The target is a DNA/RNA-binding protein from Micrococcaceae, or possibly one domain of it: MNTVRSPRRLPQRTCIGCRKQEDQPGLLRLALAPDGPGAVVVDLHRRMPGRGAWLHPDPQCMALAVKRRAFNRAFRGKVDSRAVESYFHARTTVQPESGSEN

The binder is a nanobody (VHH), starting from this sequence: EVQLVESGGGLVQPGGSLRLSCAASGRTSSVLVMAWFRQAPGQEREFVAGIIILTEKILYADSVRGRFTNSRDNSKNTLYLQMNSLRAEDTAVYYCAAGSNVRLRLLRRADGYDYWGQGTLVTVSS

Folding the sequences together gives this model.
Amino acid sequence: MNTVRSPRRLPQRTCIGCRKQEDQPGLLRLALAPDGPGAVVVDLHRRMPGRGAWLHPDPQCMALAVKRRAFNRAFRGKVDSRAVESYFHARTTVQPESGSEN
Amino acid sequence: EVQLVESGGGLVQPGGSLRLSCAASGRTSSVLVMAWFRQAPGQEREFVAGIIILTEKILYADSVRGRFTNSRDNSKNTLYLQMNSLRAEDTAVYYCAAGSNVRLRLLRRADGYDYWGQGTLVTVSS
């Protein structure tokens, strides 16, 4: 299966962190958990129903989104972004091996 | 500073398979994209496959789609390239690349990557 259809005329979305536009395939979709009380989760496969928000897969954009309270704005209410924050930390925080630090 | 070490290259007959590995070490928290490139003698480096780590988005060059599978082990910071149905034109030095620029259009370009391994030779010959 081709993971990128056409590089021309792809839908553009605004990253809620840095507020810059990006082609949709280059962004992480966020959605409300179906059974949670306003918990925002990563919709990795883009199959979750409802309102979505878009975020660059970059910890700097995650940090900006937290600082700017962008999750509340994007989902029009008080929401819990901790699952998204944990997703980023789990995948970008790796302890360097001893002796490989320079 | 990020170090990338490729392994798994070798000599294989047409139709055969090889699995390449790329182990990343050092300040890997700054690694947001990884890719495989290859370079045949007299050619420029050519994109083979790439991944955006946080979205798990995988891209392939048209020439390898359906034959090669790119995957990553999050716990080991290791990128794999499973190469099946190998052909003579797949003969090249395969390089692992890593960087922090998550722009989709840059994933296919060598100048979008900050760190490079030393390469592993793949020879497909009868």
């Amino acid at each position: 299966m081709n993971t990128v259809r056409s590089p021309r005329r792809l839908p553009q979305r605004t990253c809620i962190g840095c507020r810059k536009q990006e082609d949709q395939p280059g962004l992480l979709r966020l959605a409300l958990a179906p059974d949670g009380p306003g918990a925002v989760v990563v919709d990795l496969h883009r199959r979750m129903p409802g309102r979505g928000a878009w975020l660059h897969p970059d910890p700097q954009c995650m940090a900006l989104a937290v600082k700017r309270r962008a999750f509340n704005r994007a989902f029009r209410g008080k929401v819990d972004s901790r699952a998204v924050e944990s997703y980023f930390h789990a995948r970008t925080t790796v302890q360097p091996e001893s002796g490989s630090e320079n | 500073e990020v170090q990338l070490v490729e392994s798994g290259g070798g000599l294989v007959q047409p139709g055969g398979s090889l699995r390449l590995s790329c182990a990343a070490s050092g300040r890997t928290s700054s690694v947001l994209v990884m890719a495989w490139f290859r370079q045949a003698p007299g050619q420029e480096r050519e994109f083979v496959a790439g991944i955006i780590i946080l979205t798990e988005k995988i891209l392939y060059a048209d020439s390898v789609r359906g034959r090669f599978t790119n995957s990553r082990d999050n716990s080991k910071n290791t990128l794999y390239l499973q190469m099946n149905s190998l052909r003579a034109e797949d003969t090249a030095v395969y390089y692992c690349a890593a960087g922090s620029n998550v722009r989709l259009r840059l994933l296919r370009r060598a100048d979008g990557y900050d760190y490079w391994g030393q390469g592993t030779l793949v020879t497909v010959s009868s």

Numbering runs sequentially along each chain, not by an antibody scheme, and residues are the binder's unless assigned to the target. All structures and binding effects described here are computational predictions, not measurements.

The site spans the target's loops around P25 and P57, the strand residues E22, D23 and L28, and a helical face from Y87 to T92. Initially, CDR1 rests on target D58 and P59, CDR2 reaches from target L28 across P57 to the helix, and CDR3 meets target E22, P25, G26, H56 and P57. E56 and R103 form salt bridges with target R91 and E22, respectively.

## Mutant 1: V31T, K57Y, R108Q

K57 in CDR2 only grazes target P25, while V31 in CDR1 and R108 in CDR3 have no stable partner. The mutant outperforms the starting design in silico and becomes the current lead. Y57 packs on target P25, Q108 meets target V4, and T31 stays free. The pose shifts, bringing framework residues E46 and F47 to target N2. An aromatic ring plausibly suits proline, but no swap can be credited separately.

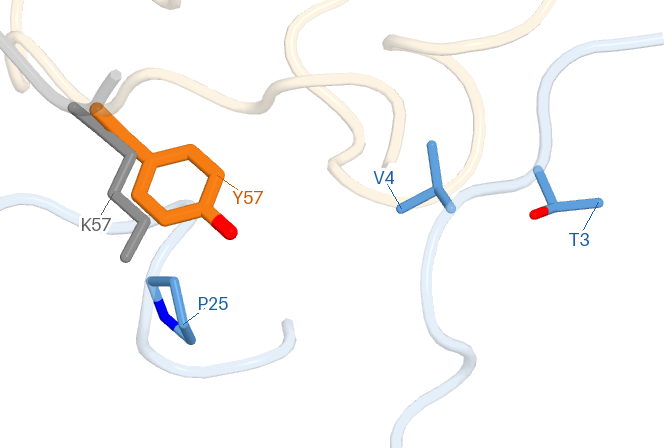
K57Y beside target T3, V4 and P25, with the old side chain gray, the new one orange and target residues blue. Each close-up shows one of several predicted models, with close polar atoms joined by dashes; only those that persist from model to model count as bonds in the text.

## Mutant 2: S29G, L54N, R103K

L54 lies against target P57, Y87, F88, R91 and T92, and its backbone hydrogen-bonds to Y87. S29 and R103 just brush target T92 and E22, respectively. The combination is computed to be strongly unfavorable, and no reliable pose emerges. Putting a polar amide in leucine's largely nonpolar seat is the likeliest cause, though it is not tested alone.

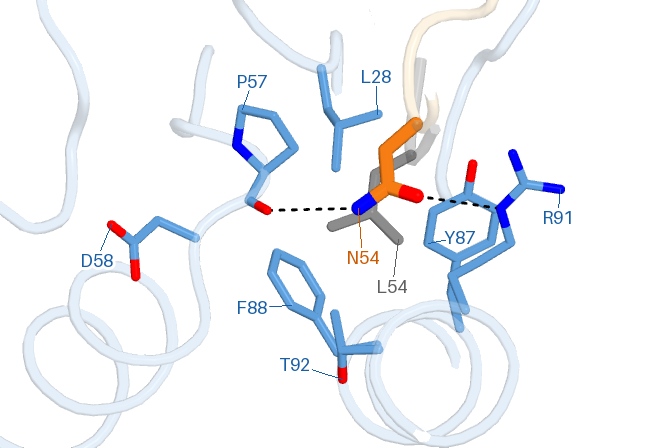
L54N with target L28, P57, D58, Y87, F88, R91 and T92.

## Mutant 3: I53Q

I53 in CDR2 makes marginal contact with target R91. Its replacement performs about as well as the current lead in silico and is not kept. Q53 hydrogen-bonds to the backbone of target R91 and T28 gains target T93, while E46 loses its bond to target N2. These changes may offset one another.

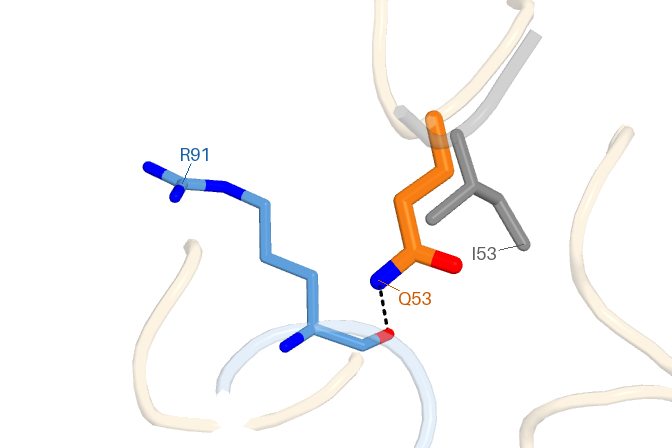
I53Q next to target R91.

## Mutant 4: L104A

L104 in CDR3 packs against target P25. Shortening it is computed to be roughly neutral, so leucine stays. A104 forms a backbone hydrogen bond to target E22, and the bond from E46 to target N2 disappears. Leucine's packing here seems either modest in value or readily compensated.

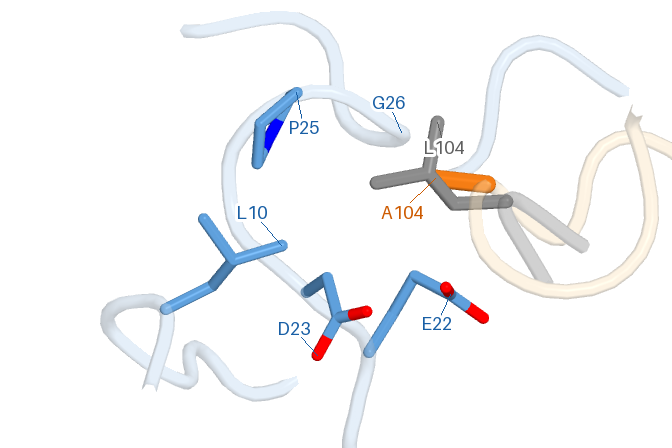
L104A with target L10, E22, D23, P25 and G26.

## Mutant 5: L54H, R105K

L54 sits between target P57 and the helix, and R105 forms a salt bridge with target D23. In silico, this pair underperforms by a wide margin. H54 keeps the backbone bond but loses target F88 and T92, and K105 makes no lasting contact. I52 and L104 lose their packing, while R103 approaches the like-charged target K20. New hydrogen bonds from T55 and R103 apparently cannot compensate, and either swap could be responsible.

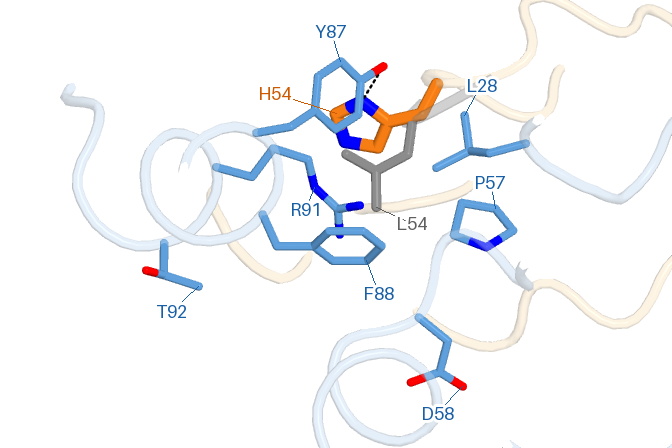
L54H among target L28, P57, D58, Y87, F88, R91 and T92.

## Mutant 6: T55N

T55 in CDR2 rests on target L27, L28 and P57. The swap is computed to be favorable, and this mutant becomes the current lead. N55 hydrogen-bonds to the backbone of target P25 and L27 while still packing on L28 and P57. L104 gains target G26, although E46, F47 and D62 lose contacts with the target's N-terminus. The amide probably succeeds by satisfying exposed backbone groups in the loop.

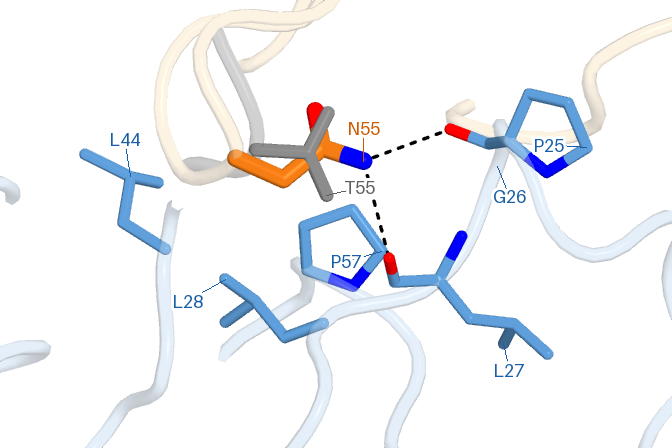
T55N with target P25, G26, L27, L28, L44 and P57.

## Mutant 7: L32A, I53V, Q108R

L32 in CDR1 covers target D58 and P59, whereas I53 and Q108 have no persistent contacts in the current lead. The mutant underperforms badly in silico. The pose moves, A32 and R108 hold nothing, and V53 only skims target R91. Alanine is probably too short to replace leucine's packing, though the other swaps may contribute.

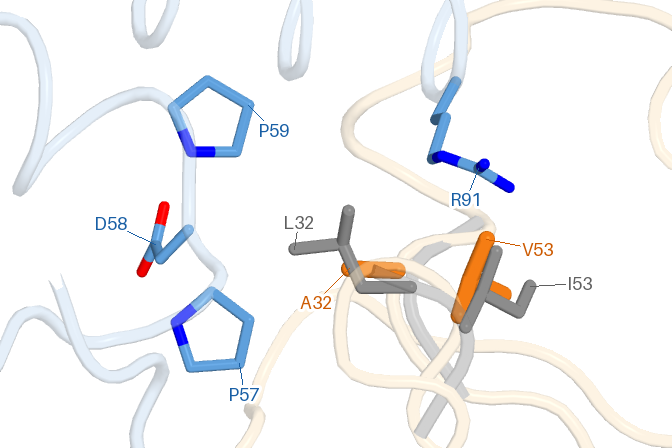
L32A and I53V near target P57, D58, P59 and R91.

## Mutant 8: I52N, L106R, Q108R

I52 packs on target P57, and L106 and Q108 are unengaged. Together the swaps are computed to be unfavorable. N52 still meets target P57, and neither arginine finds a partner, so the contacts do not explain the decline. An amide may simply suit the proline ring less well than isoleucine does.

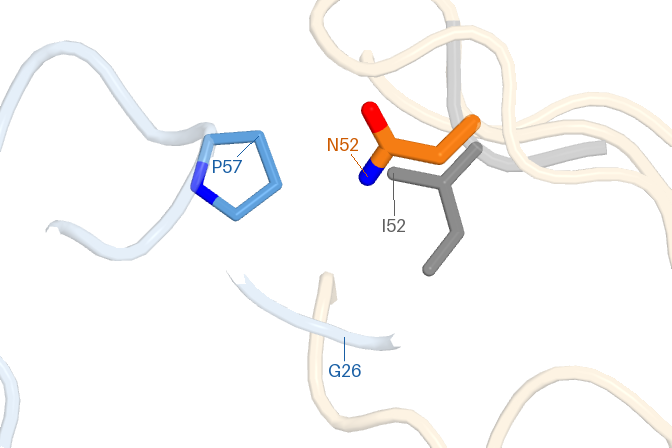
I52N beside target G26 and P57.

## Mutant 9: S29Y, L32G, Q108R

S29 lightly touches target T92 and V94, L32 packs on target D58 and P59, and Q108 is free. This mutant underperforms the current lead in silico. In a shifted pose, Y29 packs on target V94, R103 on target H56, and L104 on target E22 and D23, but G32 and R108 make no stable contact. The result again suggests that position 32 needs bulk, although both mutants that shrink it also carry Q108R.

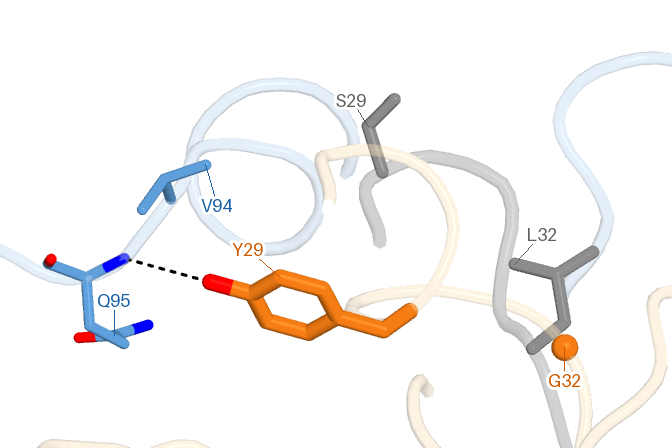
S29Y and L32G near target V94 and Q95, with the old binder laid onto the new pose.

## Mutant 10: L54F, N55V

L54 contacts target P57 and the helix, while N55 bonds to the backbone of target P25 and L27. Changing both is computed to be highly unfavorable. F54 adds packing on target P59 and Y87, and V55 lies on target L27, L28 and P57, but the asparagine's hydrogen bonds are gone. The pose shifts and L104 leaves target G26. The lost bonds probably matter, and the larger ring may also displace the loop.

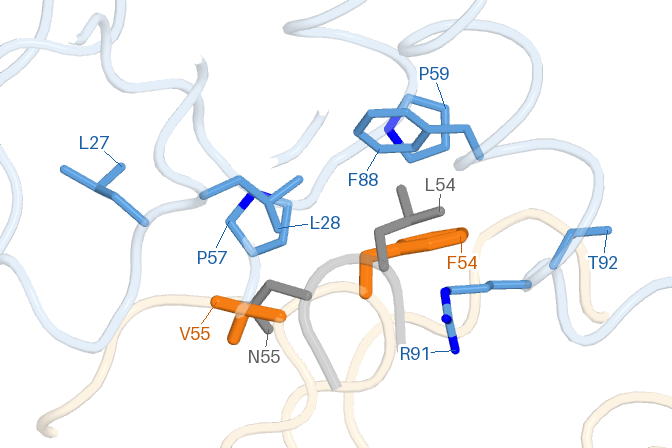
L54F and N55V with target L27, L28, P57, P59, F88, R91 and T92.

## Mutant 11: N55I

N55 combines bonds to the backbone of target P25 and L27 with packing on L28 and P57. Isoleucine underperforms it in silico. I55 packs on target G26, L27, L28 and P57, but its side chain cannot hydrogen-bond. This isolated swap suggests that polar pairing with the loop is worth more than extra nonpolar contact.

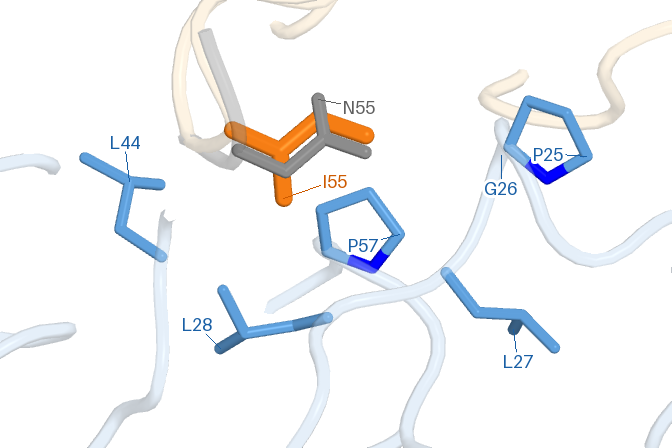
I55 replacing N55 near target P25, G26, L27, L28, L44 and P57.

## Mutant 12: T28L, R103S, Q108N

T28 grazes target V94, R103 lies loosely by target Q21, E22 and H56, and Q108 has no partner. The computed effect is unfavorable. L28 of the binder now packs on target V94, while S103 and N108 hold no steady contact. Removing a positive charge near target E22 may cost something, but such faint contacts leave the cause uncertain.

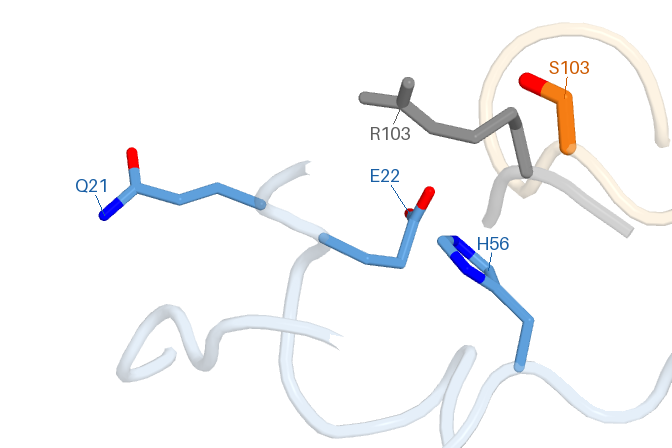
R103S with target Q21, E22 and H56.

## Mutant 13: I52V, L54N, R103K

I52 and L54 share target P57, L54 also engages the helix, and R103 skims target Q21, E22 and H56. The mutant severely underperforms in silico, yielding no trustworthy pose. It shares L54N and R103K with mutant 2, which fares similarly. The far more extensive packing of L54 makes its loss the stronger suspect, but the two swaps are never separated.

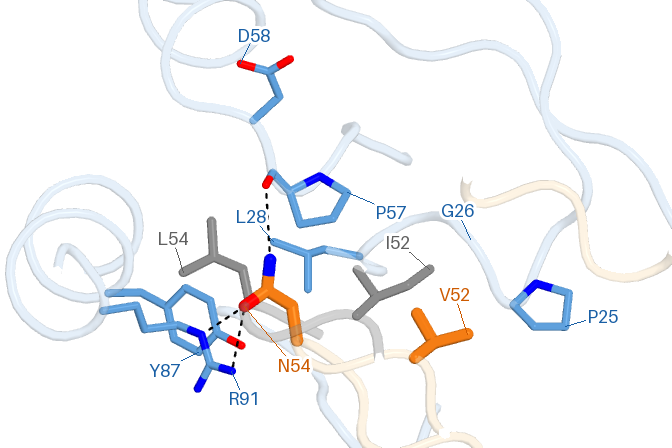
L54N and I52V with target P25, G26, L28, P57, D58, Y87 and R91.

## Mutant 14: S29Q

S29 sits at the rim, just reaching target T92 and V94. The swap makes little difference in silico and is not carried forward. Q29 forms no lasting contact, suggesting that serine's light touch contributes little.

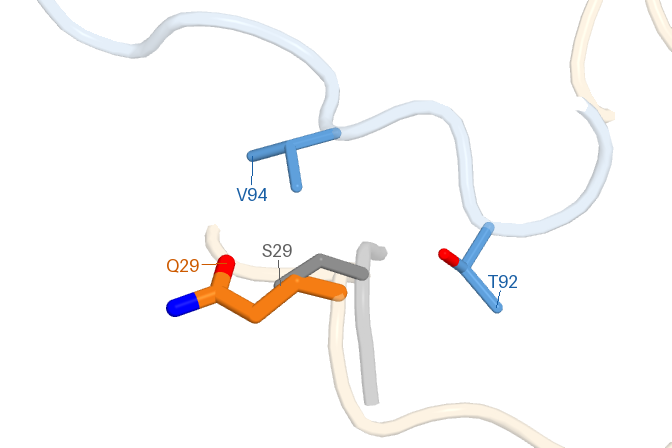
S29Q near target T92 and V94.

## Mutant 15: Y57N, L104I

Y57 packs on target P25, while L104 meets target G26 and makes a backbone hydrogen bond to target E22. These swaps are computed to be very unfavorable. N57 trades ring packing for a bond to the backbone of target P25, and I104 packs on target P25 and G26 without the E22 bond. Since position 104 tolerated alanine earlier, losing tyrosine may be the larger cost, though isoleucine's branching could also disturb CDR3.

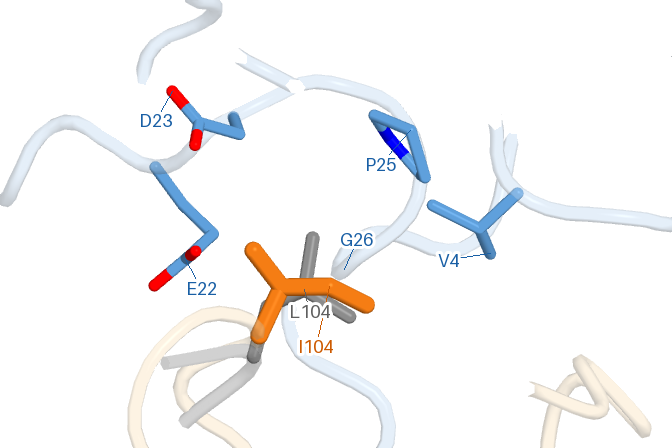
L104I with target V4, E22, D23, P25 and G26.

## Mutant 16: T31V, N55P, Q108R

T31 and Q108 have no steady partners, whereas N55 bonds to the backbone of target P25 and L27. In silico the mutant underperforms drastically, and its placement on the target is uncertain. Proline removes the amide and constrains the CDR2 backbone, making it the most plausible cause among these swaps.

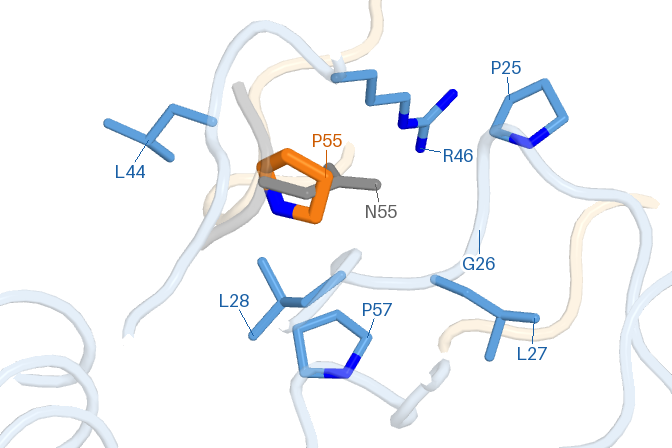
N55P with target P25, G26, L27, L28, L44, R46 and P57.

## Mutant 17: L104H, Q108L

L104 contacts target G26 and bonds through the backbone to target E22, while Q108 remains unengaged. The pair outperforms the current lead in silico and takes its place. H104 keeps those contacts, hydrogen-bonds to target D23, and adds packing on D23 and P25. L108 has no stable partner. Histidine, offering both a flat ring and a donor for the carboxylate, is the likelier source of the gain, although it is not tested alone.

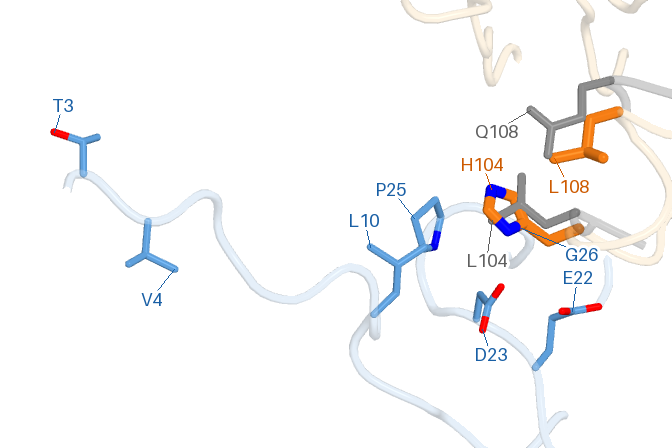
L104H and Q108L with target T3, V4, L10, E22, D23, P25 and G26.

## Mutant 18: V102T, H104L, D111S

V102 packs on target H56, P57 and D58, H104 engages target E22, D23, P25 and G26, and D111 is free. The combination is computed to be strongly unfavorable. The pose shifts, T102 retains only target P57, and L104 packs on target E22 and G26 without histidine's hydrogen bonds. S111 makes no steady contact. Weakening both CDR3 contact points probably explains the drop, but their shares are unknown.

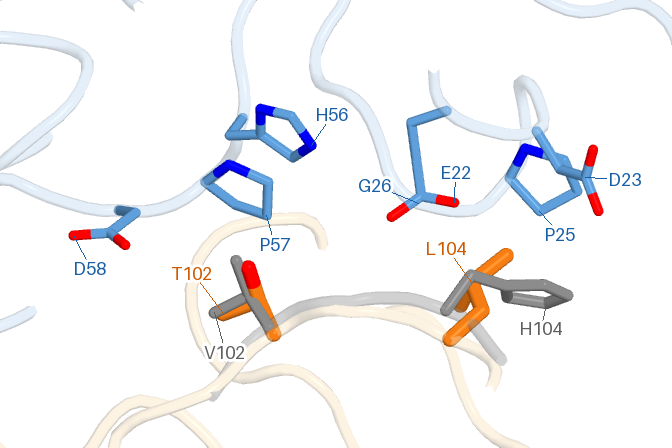
H104L and V102T with target E22, D23, P25, G26, H56, P57 and D58.

## Best design and target preferences

Mutant 17 is the best overall, carrying V31T, T55N, K57Y, L104H and R108L relative to the start: EVQLVESGGGLVQPGGSLRLSCAASGRTSSTLVMAWFRQAPGQEREFVAGIIILNEYILYADSVRGRFTNSRDNSKNTLYLQMNSLRAEDTAVYYCAAGSNVRHRLLLRADGYDYWGQGTLVTVSS

It far outperforms the starting design in silico, and its interface is predicted with confidence.

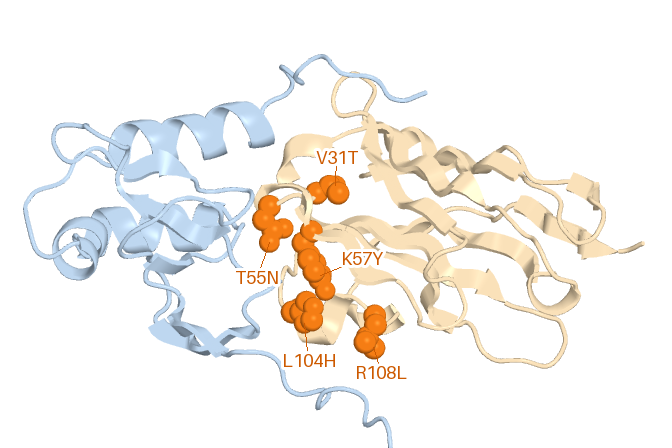
The whole final complex, with the target pale blue, the binder pale orange and side chains that differ from the start as orange spheres.

The predictions favor nonpolar side chains around target P57: L32 over target D58 and P59, I52 and V102 against the proline itself, and L54 between it and the helix. Beside them, E56 forms a salt bridge with target R91 and packs on target L44. The target's E22 to L28 stretch appears to want a mixture of rings and hydrogen bonds, with N55 pairing with the backbone, Y57 on target P25, and H104 at target D23. Asparagine at 55 has the most direct support, since the other preferences rest on combined swaps or modelled contacts.

The predictions argue against shrinking L32, placing polar or aromatic residues at 54, making 52 or 102 polar, giving up the amide at 55 or the ring at 57, and replacing R103 or R105, although most of these changes occur only in combination. Glutamine at rim positions 29 and 53 brings no computed gain. Added contact alone is a poor guide, and the favored side chains are those whose chemistry matches the target surface they face.